Mutating a minibinder against a MarR family regulator

The target is a DNA-binding transcriptional regulator of the MarR family from Actinomycetes, and the sequence used may represent one domain of it.

Target sequence: MDAPATPADADDPSPPDIGRALRSAGLRLAQLNRRIGVALGLRDVDMDCFELITRLGPMTPGGLARAASLHPATVTGILDRLERAGWVGRTRDPADRRLVRIQALPERYTEVFTLFAGMNDAVERICSGYRDDDLRLIADFLQRVAEAGRVAVAALAERPAAPRPAERPTDRPTASA

Starting minibinder, 79 residues: SPDLDFSGIFQFMVQLEDQSPRLFRVLVRLMKSEHKKSVMELLRTGDEAKLEELAAKLSPEDAAKIREIYEFLQKFRRQ

Modelled complex:
């Protein structure tokens, strides 16, 4: 198999082509993540926080709130659910016994890895079709996109939420008394 | 030689996944098998006796893989 096929119309991909591809891949990855969350009984935000804990290692609840760009009260609820379901445990920080560090539990992590295994295997097969220099470029691009996403999420978290429609605001006709 | 707690075991698993996804897949498979308790005890203690007890219960292929995992574990524990 040669290098990835020439982009459509023999033209190299443009930044809009890359943007469209990224949005398409993101949609499929989000669908996978939601389906895995359903299989595990986790809400989307619980799954996101669990993945942050697994990737960044033990952290305080405040550290998780910052990493996820979530309000501390929201994080408290998430951690309560994760701990109740056995996904995380809490330990005291050895340097400051008043601090609690949140850590993922090893047995539950194997379940997540198992559910992602098909996609992980597919990614390995896809990568085998690229030269090492190409993989380095792809990894660099994806890392930069991930950081841009983190910044964008943080910026949106600072904006006021749009007013949620009241429980189906009733446009009841004026009662004819 | 101190035993790893759950945090240490988890950190090892993440490092192994990053450094050798192939070996990590084997570790996960064994942790989901009847050998789960033996695997967890090996990770907790790092004892060569536990390695040999586990390896004796495994196919030759899996025994070779668990020995490779053990080498990573010993490197991790020296840190």
């Amino acid at each position: 198999m040669d290098a990835p096929a020439t982009p459509a119309d023999a033209d190299d991909p443009s930044p809009p082509d890359i943007g469209r591809a990224l949005r398409s891949a993101g949609l499929r990855l989000a669908q996978l993540n939601r389906r895995i969350g359903v299989a595990l009984g986790l809400r989307d935000v619980d799954m996101d926080c669990f993945e942050l804990i697994t990737r960044l290692g033990p952290m305080t609840p405040g550290g998780l709130a910052r990493a996820a760009s979530l309000h501390p009260a929201t994080v408290t609820g998430i951690l309560d659910r994760l701990e109740r379901a056995g996904w995380v445990g809490r330990t005291r920080d050895p340097a400051d016994r008043r601090l609690v560090r949140i850590q993922a539990l090893p047995e539950r992590y194997t379940e997540v890895f198992t559910l992602f295994a098909g996609m992980n295997d597919a990614v390995e097969r896809i990568c085998s079709g690229y030269r090492d220099d190409d993989l380095r470029l792809i990894a660099d691009f994806l890392q930069r996109v991930a950081e841009a996403g983190r910044v964008a999420v943080a910026a949106l978290a600072e904006r006021p939420a749009a007013p949620r429609p009241a429980e189906r605001p009733t446009d009841r006709p004026t009662a004819s008394a | 030689s101190p035993d790893l707690d759950f945090s240490g075991i988890f950190q090892f698993m993440v490092q192994l996944e990053d450094q050798s996804p192939r070996l990590f897949r084997v570790l996960v498979r064994l942790m989901k098998s009847e050998h789960k308790k033996s695997v967890m005890e090996l990770l907790r203690t790092g004892d060569e006796a536990k390695l040999e007890e586990l390896a004796a219960k495994l196919s030759p292929e899996d025994a070779a893989k668990i020995r490779e995992i053990y080498e990573f574990l010993q490197k991790f524990r020296r840190q």

The site centres on the target's Gln103 to Thr114, which runs from a strand through a short loop into a helix. It offers nonpolar surface at Leu105, Pro106, Tyr109 and Phe113, with Thr54, Arg55 and Glu124 nearby. The binder faces it with three helices.

All structures and outcomes here are computed, and none comes from a measurement. Each step mutates the current lead, the best design so far, and is judged against it.

Step 1. We evaluate E17R in the binder's first helix, where Glu17 forms a salt bridge with the target's Arg55, hydrogen-bonds to Tyr109 and rests against Phe113. This binder is predicted to bind more weakly than the starting design, which remains the lead. No reliable bound arrangement emerges, so the new contacts are unknown, but repulsion between the new arginine and target Arg55 is a plausible cause.

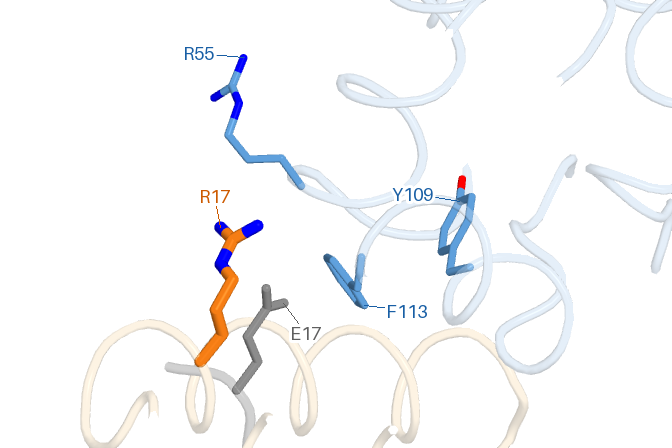
E17R is shown with the old side chain in gray, the new one in orange, and target Arg55, Tyr109 and Phe113 in blue. Here and below, any dashes link polar atoms that lie close in one sampled model; the description keeps to bonds found in a majority of the models.

Step 2. The mutation S7F replaces a first-helix serine that hydrogen-bonds to target Gln103. The predicted outcome is a decline in binding, and the lead stands. The variant cannot be placed with confidence. A phenyl ring cannot supply the hydroxyl's hydrogen bond and may be too bulky so close to the target's strand.

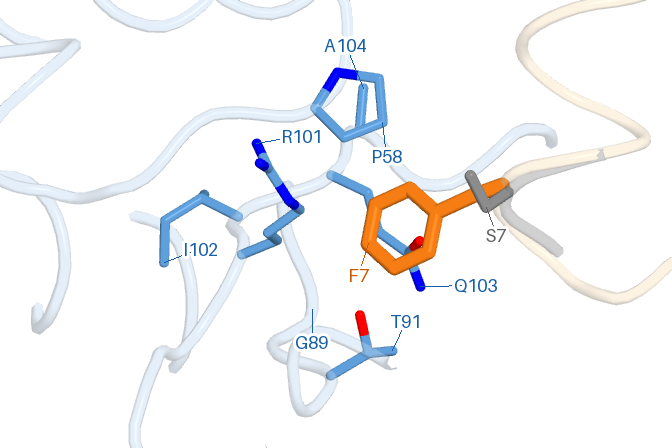
S7F is laid onto the earlier design's pose, near target Pro58, Thr91, Gln103 and Ala104.

Step 3. If we introduce V14E in the first helix, where valine only grazes target Thr54, we see looser predicted binding and keep the valine. The bound geometry is uncertain. One possibility is that the carboxylate sheds water at the interface without finding a compensating partner.

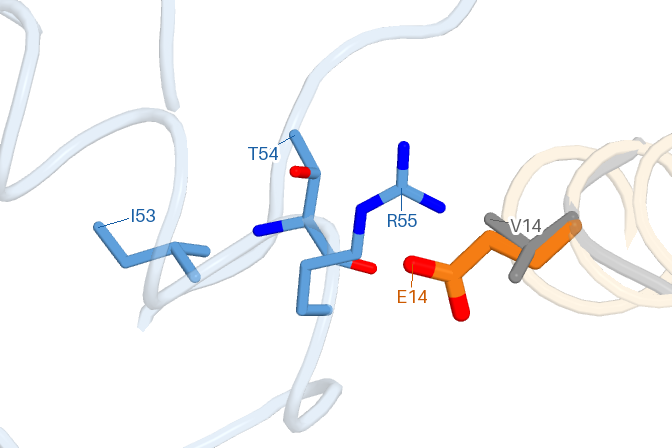
V14E is laid onto the earlier design's pose, beside target Ile53, Thr54 and Arg55.

Step 4. We evaluate S7G, again replacing the serine that bonds to target Gln103. This binder is predicted to bind more strongly and becomes the current lead. Gly7 hydrogen-bonds to Gln103 through its backbone. Elsewhere, binder Glu17 settles against target Tyr109, and binder Arg22 gains a salt bridge with target Glu124. Removing the side chain probably lets the helix sit closer.

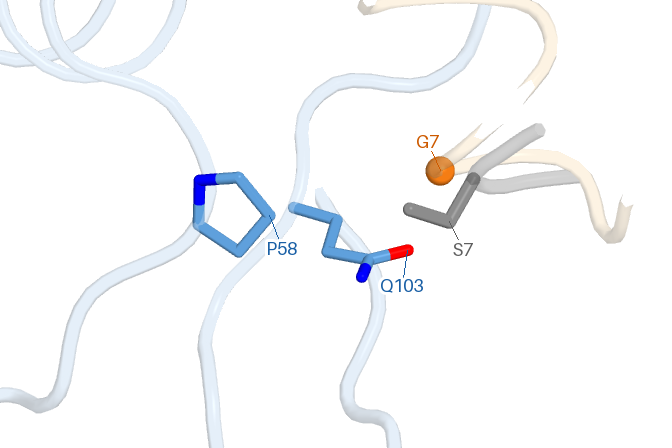
S7G is shown with target Pro58 and Gln103.

Step 5. The mutation G7Y puts an aromatic side chain where glycine's backbone meets target Gln103. The predicted outcome is a large decline in binding, so glycine stays. No dependable model of the complex results, but together with S7F the outcome suggests there is little room here for a ring, even one bearing a hydroxyl.

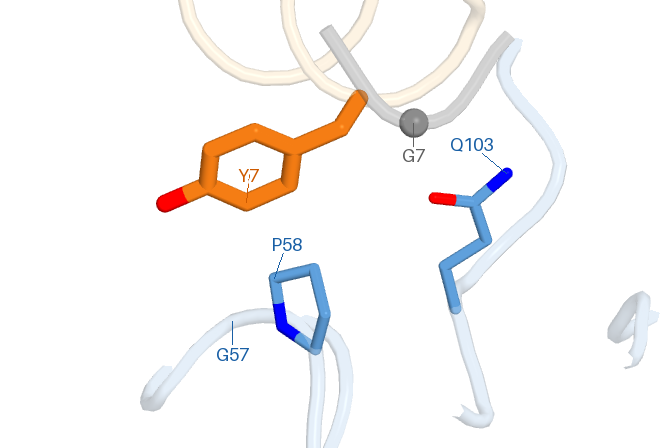
G7Y is shown with target Gly57, Pro58 and Gln103.

Step 6. If we introduce F6D in the first helix, where phenylalanine lies against target Pro106, we see tighter predicted binding, and the mutation is carried forward. Asp6 touches both Leu105 and Pro106, while binder Glu17 stops packing against target Tyr109. These contacts do not clearly explain the gain, though a small polar residue may suit a partly exposed position.

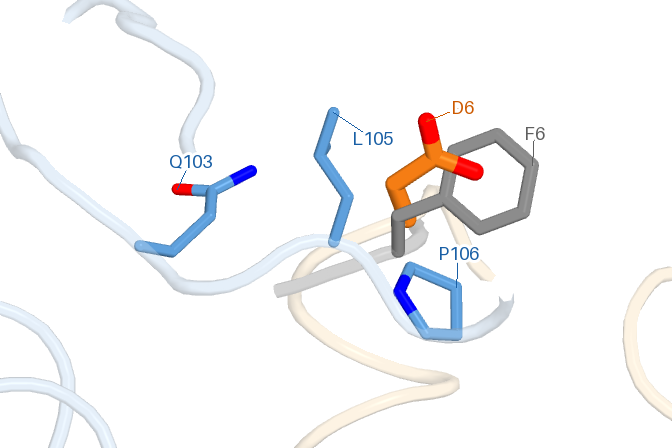
F6D is shown with target Gln103, Leu105 and Pro106.

Step 7. We evaluate F24E in the second helix, where phenylalanine meets the rings of target Tyr109 and Phe113. This binder is predicted to bind more weakly than the current lead and is set aside. Glu24 still touches both rings and hydrogen-bonds to Tyr109. Among other shifts, binder Met13 gains contact with that tyrosine while binder Glu17 loses its hydrogen bond to it. A charged group is probably a poor substitute for a ring in this aromatic cluster.

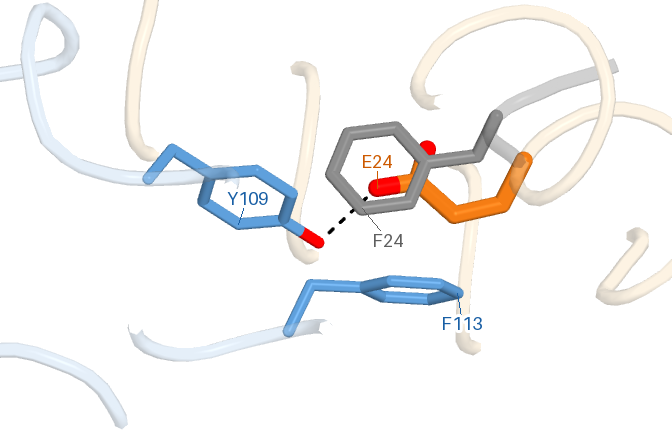
F24E is shown with target Tyr109 and Phe113.

Step 8. The mutation M40Y replaces a third-helix methionine that leans on target Pro106. The predicted outcome is an improvement in binding, giving a new lead. Tyr40 keeps the proline contact and hydrogen-bonds to the backbone of target Glu107, although binder Lys32 loses its bond to target Thr114. Tyrosine probably helps by combining a flat face for the proline with a polar tip.

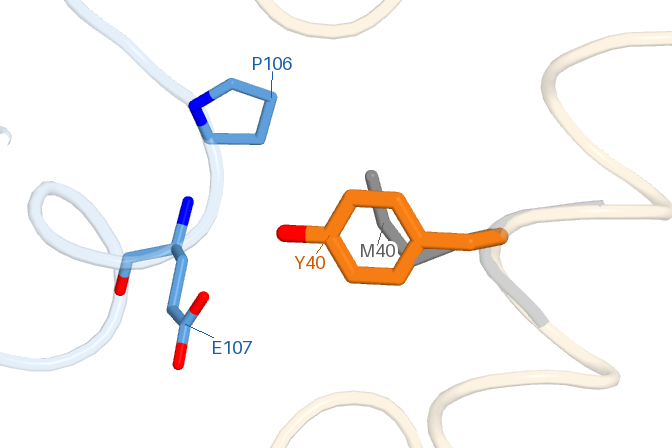
M40Y is shown with target Pro106 and Glu107.

Step 9. If we introduce E17F, where glutamate now both touches and hydrogen-bonds to target Tyr109, we see much looser predicted binding and keep the lead. Phe17 lies against target Phe113 instead, while binder Met13 and Val14 pick up contact with Tyr109. The added packing apparently cannot make up for depriving the tyrosine of a polar partner.

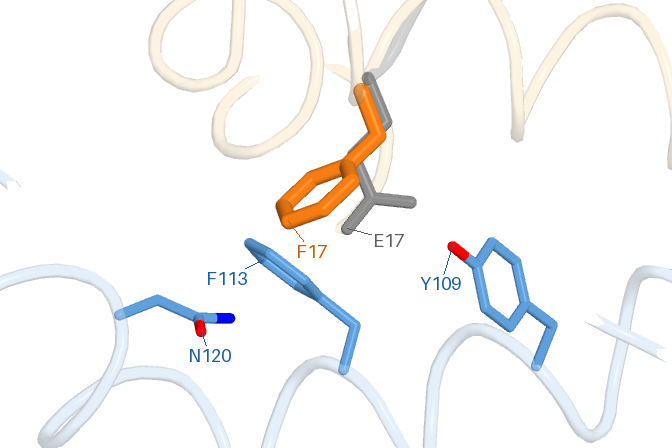
E17F is shown with target Tyr109, Phe113 and Asn120.

Step 10. We evaluate K36Y in the third helix, where lysine lies along target Glu107 and forms a salt bridge with it. This binder is predicted to bind far more weakly than the current lead and is dropped. Tyr36 finds no lasting contact, binder Tyr40 loses its bond to Glu107, and binder Phe10 parts from target Pro106. The ring may therefore disturb neighbouring interactions in addition to removing a charge pair.

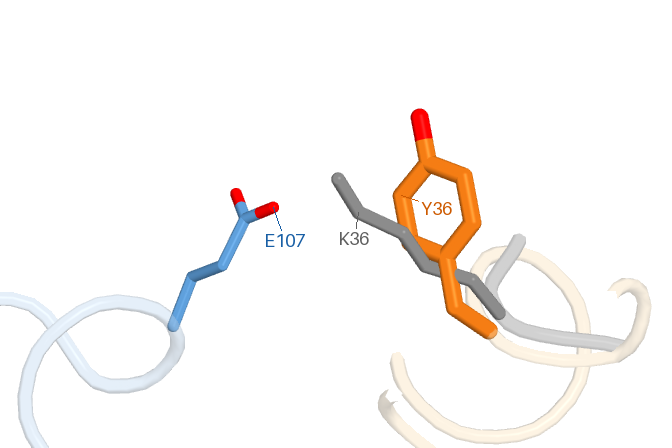
K36Y is shown with target Glu107.

Step 11. The mutation F10V shrinks a first-helix residue that contacts target Thr54, Gln103, Ala104, Pro106 and Tyr109. The predicted outcome is an improvement in binding, and this variant becomes the lead. Val10 nestles among Thr54, Ala104, Leu105 and Pro106. Binder Gly7 regains its backbone bond to Gln103, which had lapsed, and binder Gln11 and Met13 reach target Gly57 and Tyr109, respectively. The smaller side chain seems to let the whole helix seat better.

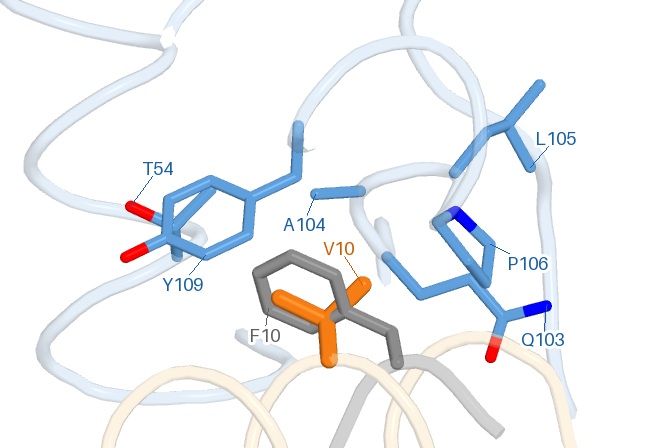
F10V is shown with target Thr54, Gln103, Ala104, Leu105, Pro106 and Tyr109.

Step 12. If we introduce V28A in the second helix, where valine touches target Thr110 and Phe113, we see roughly steady predicted binding, and the lead keeps valine. Ala28 retains both contacts. Binder Met13 and Phe24 now reach Thr110 as well, perhaps offsetting the lost bulk.

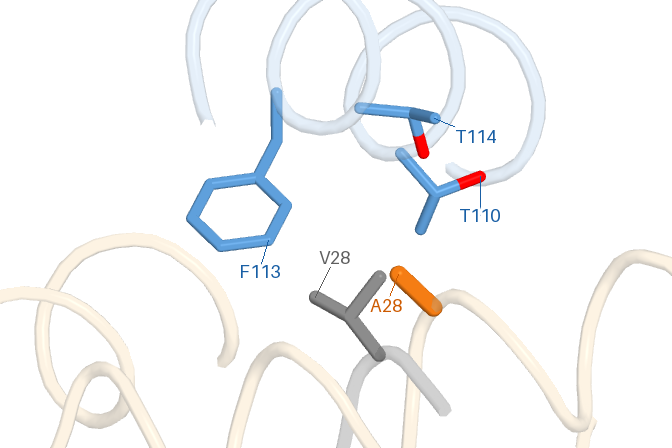
V28A is shown with target Thr110, Phe113 and Thr114.

Step 13. We evaluate V10L, replacing the valine that meets target Thr54, Ala104, Leu105 and Pro106. This binder is predicted to bind about as strongly as the current lead, which is retained. Leu10 trades Leu105 for target Tyr109, while binder Met13 and Val14 lose that tyrosine and binder Gly7 loses its backbone bond. The gains and losses may roughly cancel.

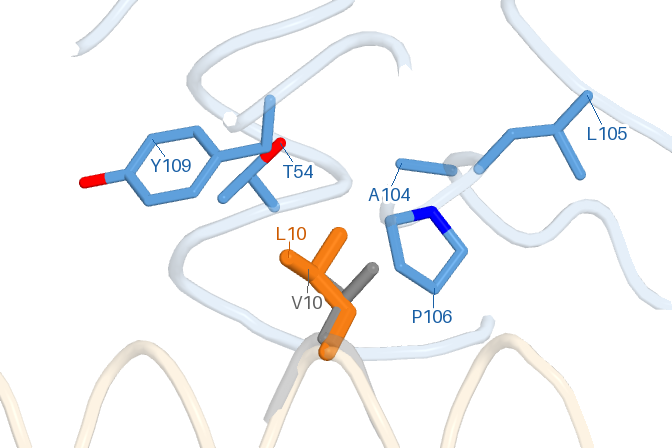
V10L is shown with target Thr54, Ala104, Leu105, Pro106 and Tyr109.

Step 14. The mutation K36Q replaces the lysine paired with target Glu107 by a neutral amide. The predicted outcome is essentially no change in binding, and lysine stays. Gln36 only brushes Glu107, so the salt bridge appears dispensable. The cost of K36Y thus more likely reflects the ring than the missing charge.

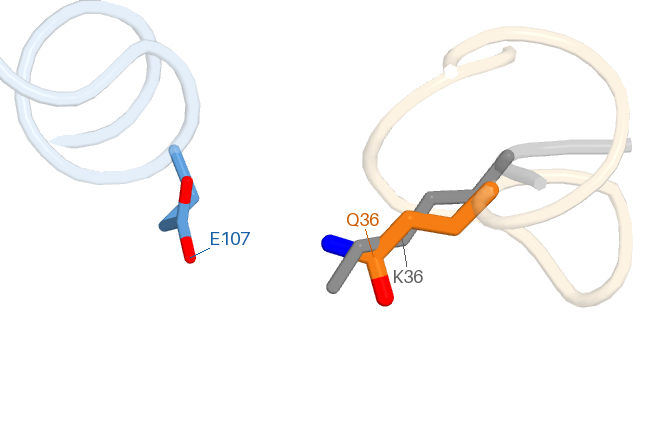
K36Q is shown with target Glu107.

Step 15. If we introduce E17T, where glutamate hydrogen-bonds to target Tyr109 and touches Phe113, we see about the same predicted binding, and the lead is unchanged. Thr17 preserves both interactions. Read alongside the arginine and phenylalanine variants, this suggests that the position needs a modestly sized hydrogen-bonding partner for Tyr109, with negative charge optional.

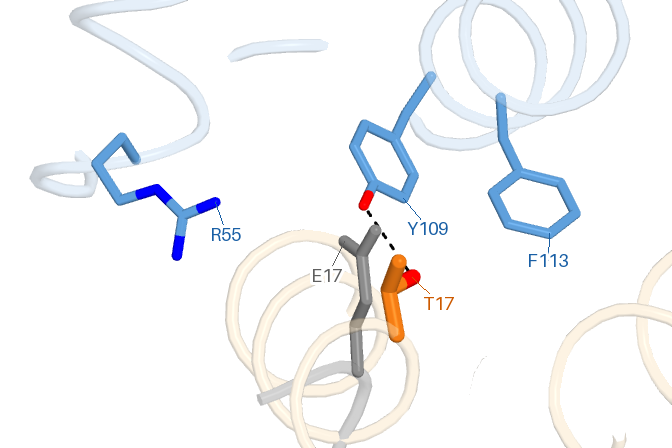
E17T is shown with target Arg55, Tyr109 and Phe113.

The best design is the lead from step 11, carrying F6D, S7G, F10V and M40Y. It is predicted to bind far better than the start, and its interface is modelled with confidence.

Final sequence: SPDLDDGGIVQFMVQLEDQSPRLFRVLVRLMKSEHKKSVYELLRTGDEAKLEELAAKLSPEDAAKIREIYEFLQKFRRQ

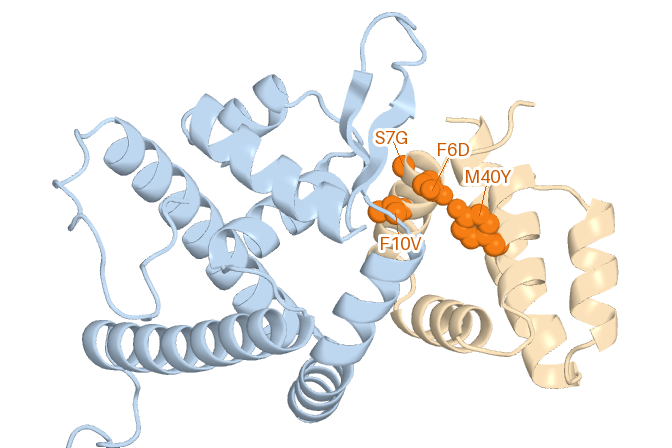
The whole final complex is shown with the target in pale blue, the binder in pale orange, and the side chains that differ from the start as orange spheres.

Against the target's Gln103 to Pro106, the predictions favor a first helix with a low profile. Glycine suits binder position 7, where the backbone bonds to Gln103, valine or leucine suits position 10, and aspartate fares better than phenylalanine at position 6. From the third helix, tyrosine is preferred to methionine at position 40 for covering Pro106, although its hydrogen bond to Glu107 is absent from the final model.

Around target Tyr109 and Phe113, the predictions favor phenylalanine at binder position 24, a hydrogen-bonding glutamate or threonine at 17, and nonpolar valine at 14. Position 28 accepts valine or alanine, and position 36 accepts a flexible polar residue, either lysine or glutamine. They disfavor aromatic rings at 7, 17 and 36, arginine at 17, and glutamate at 14 or 24.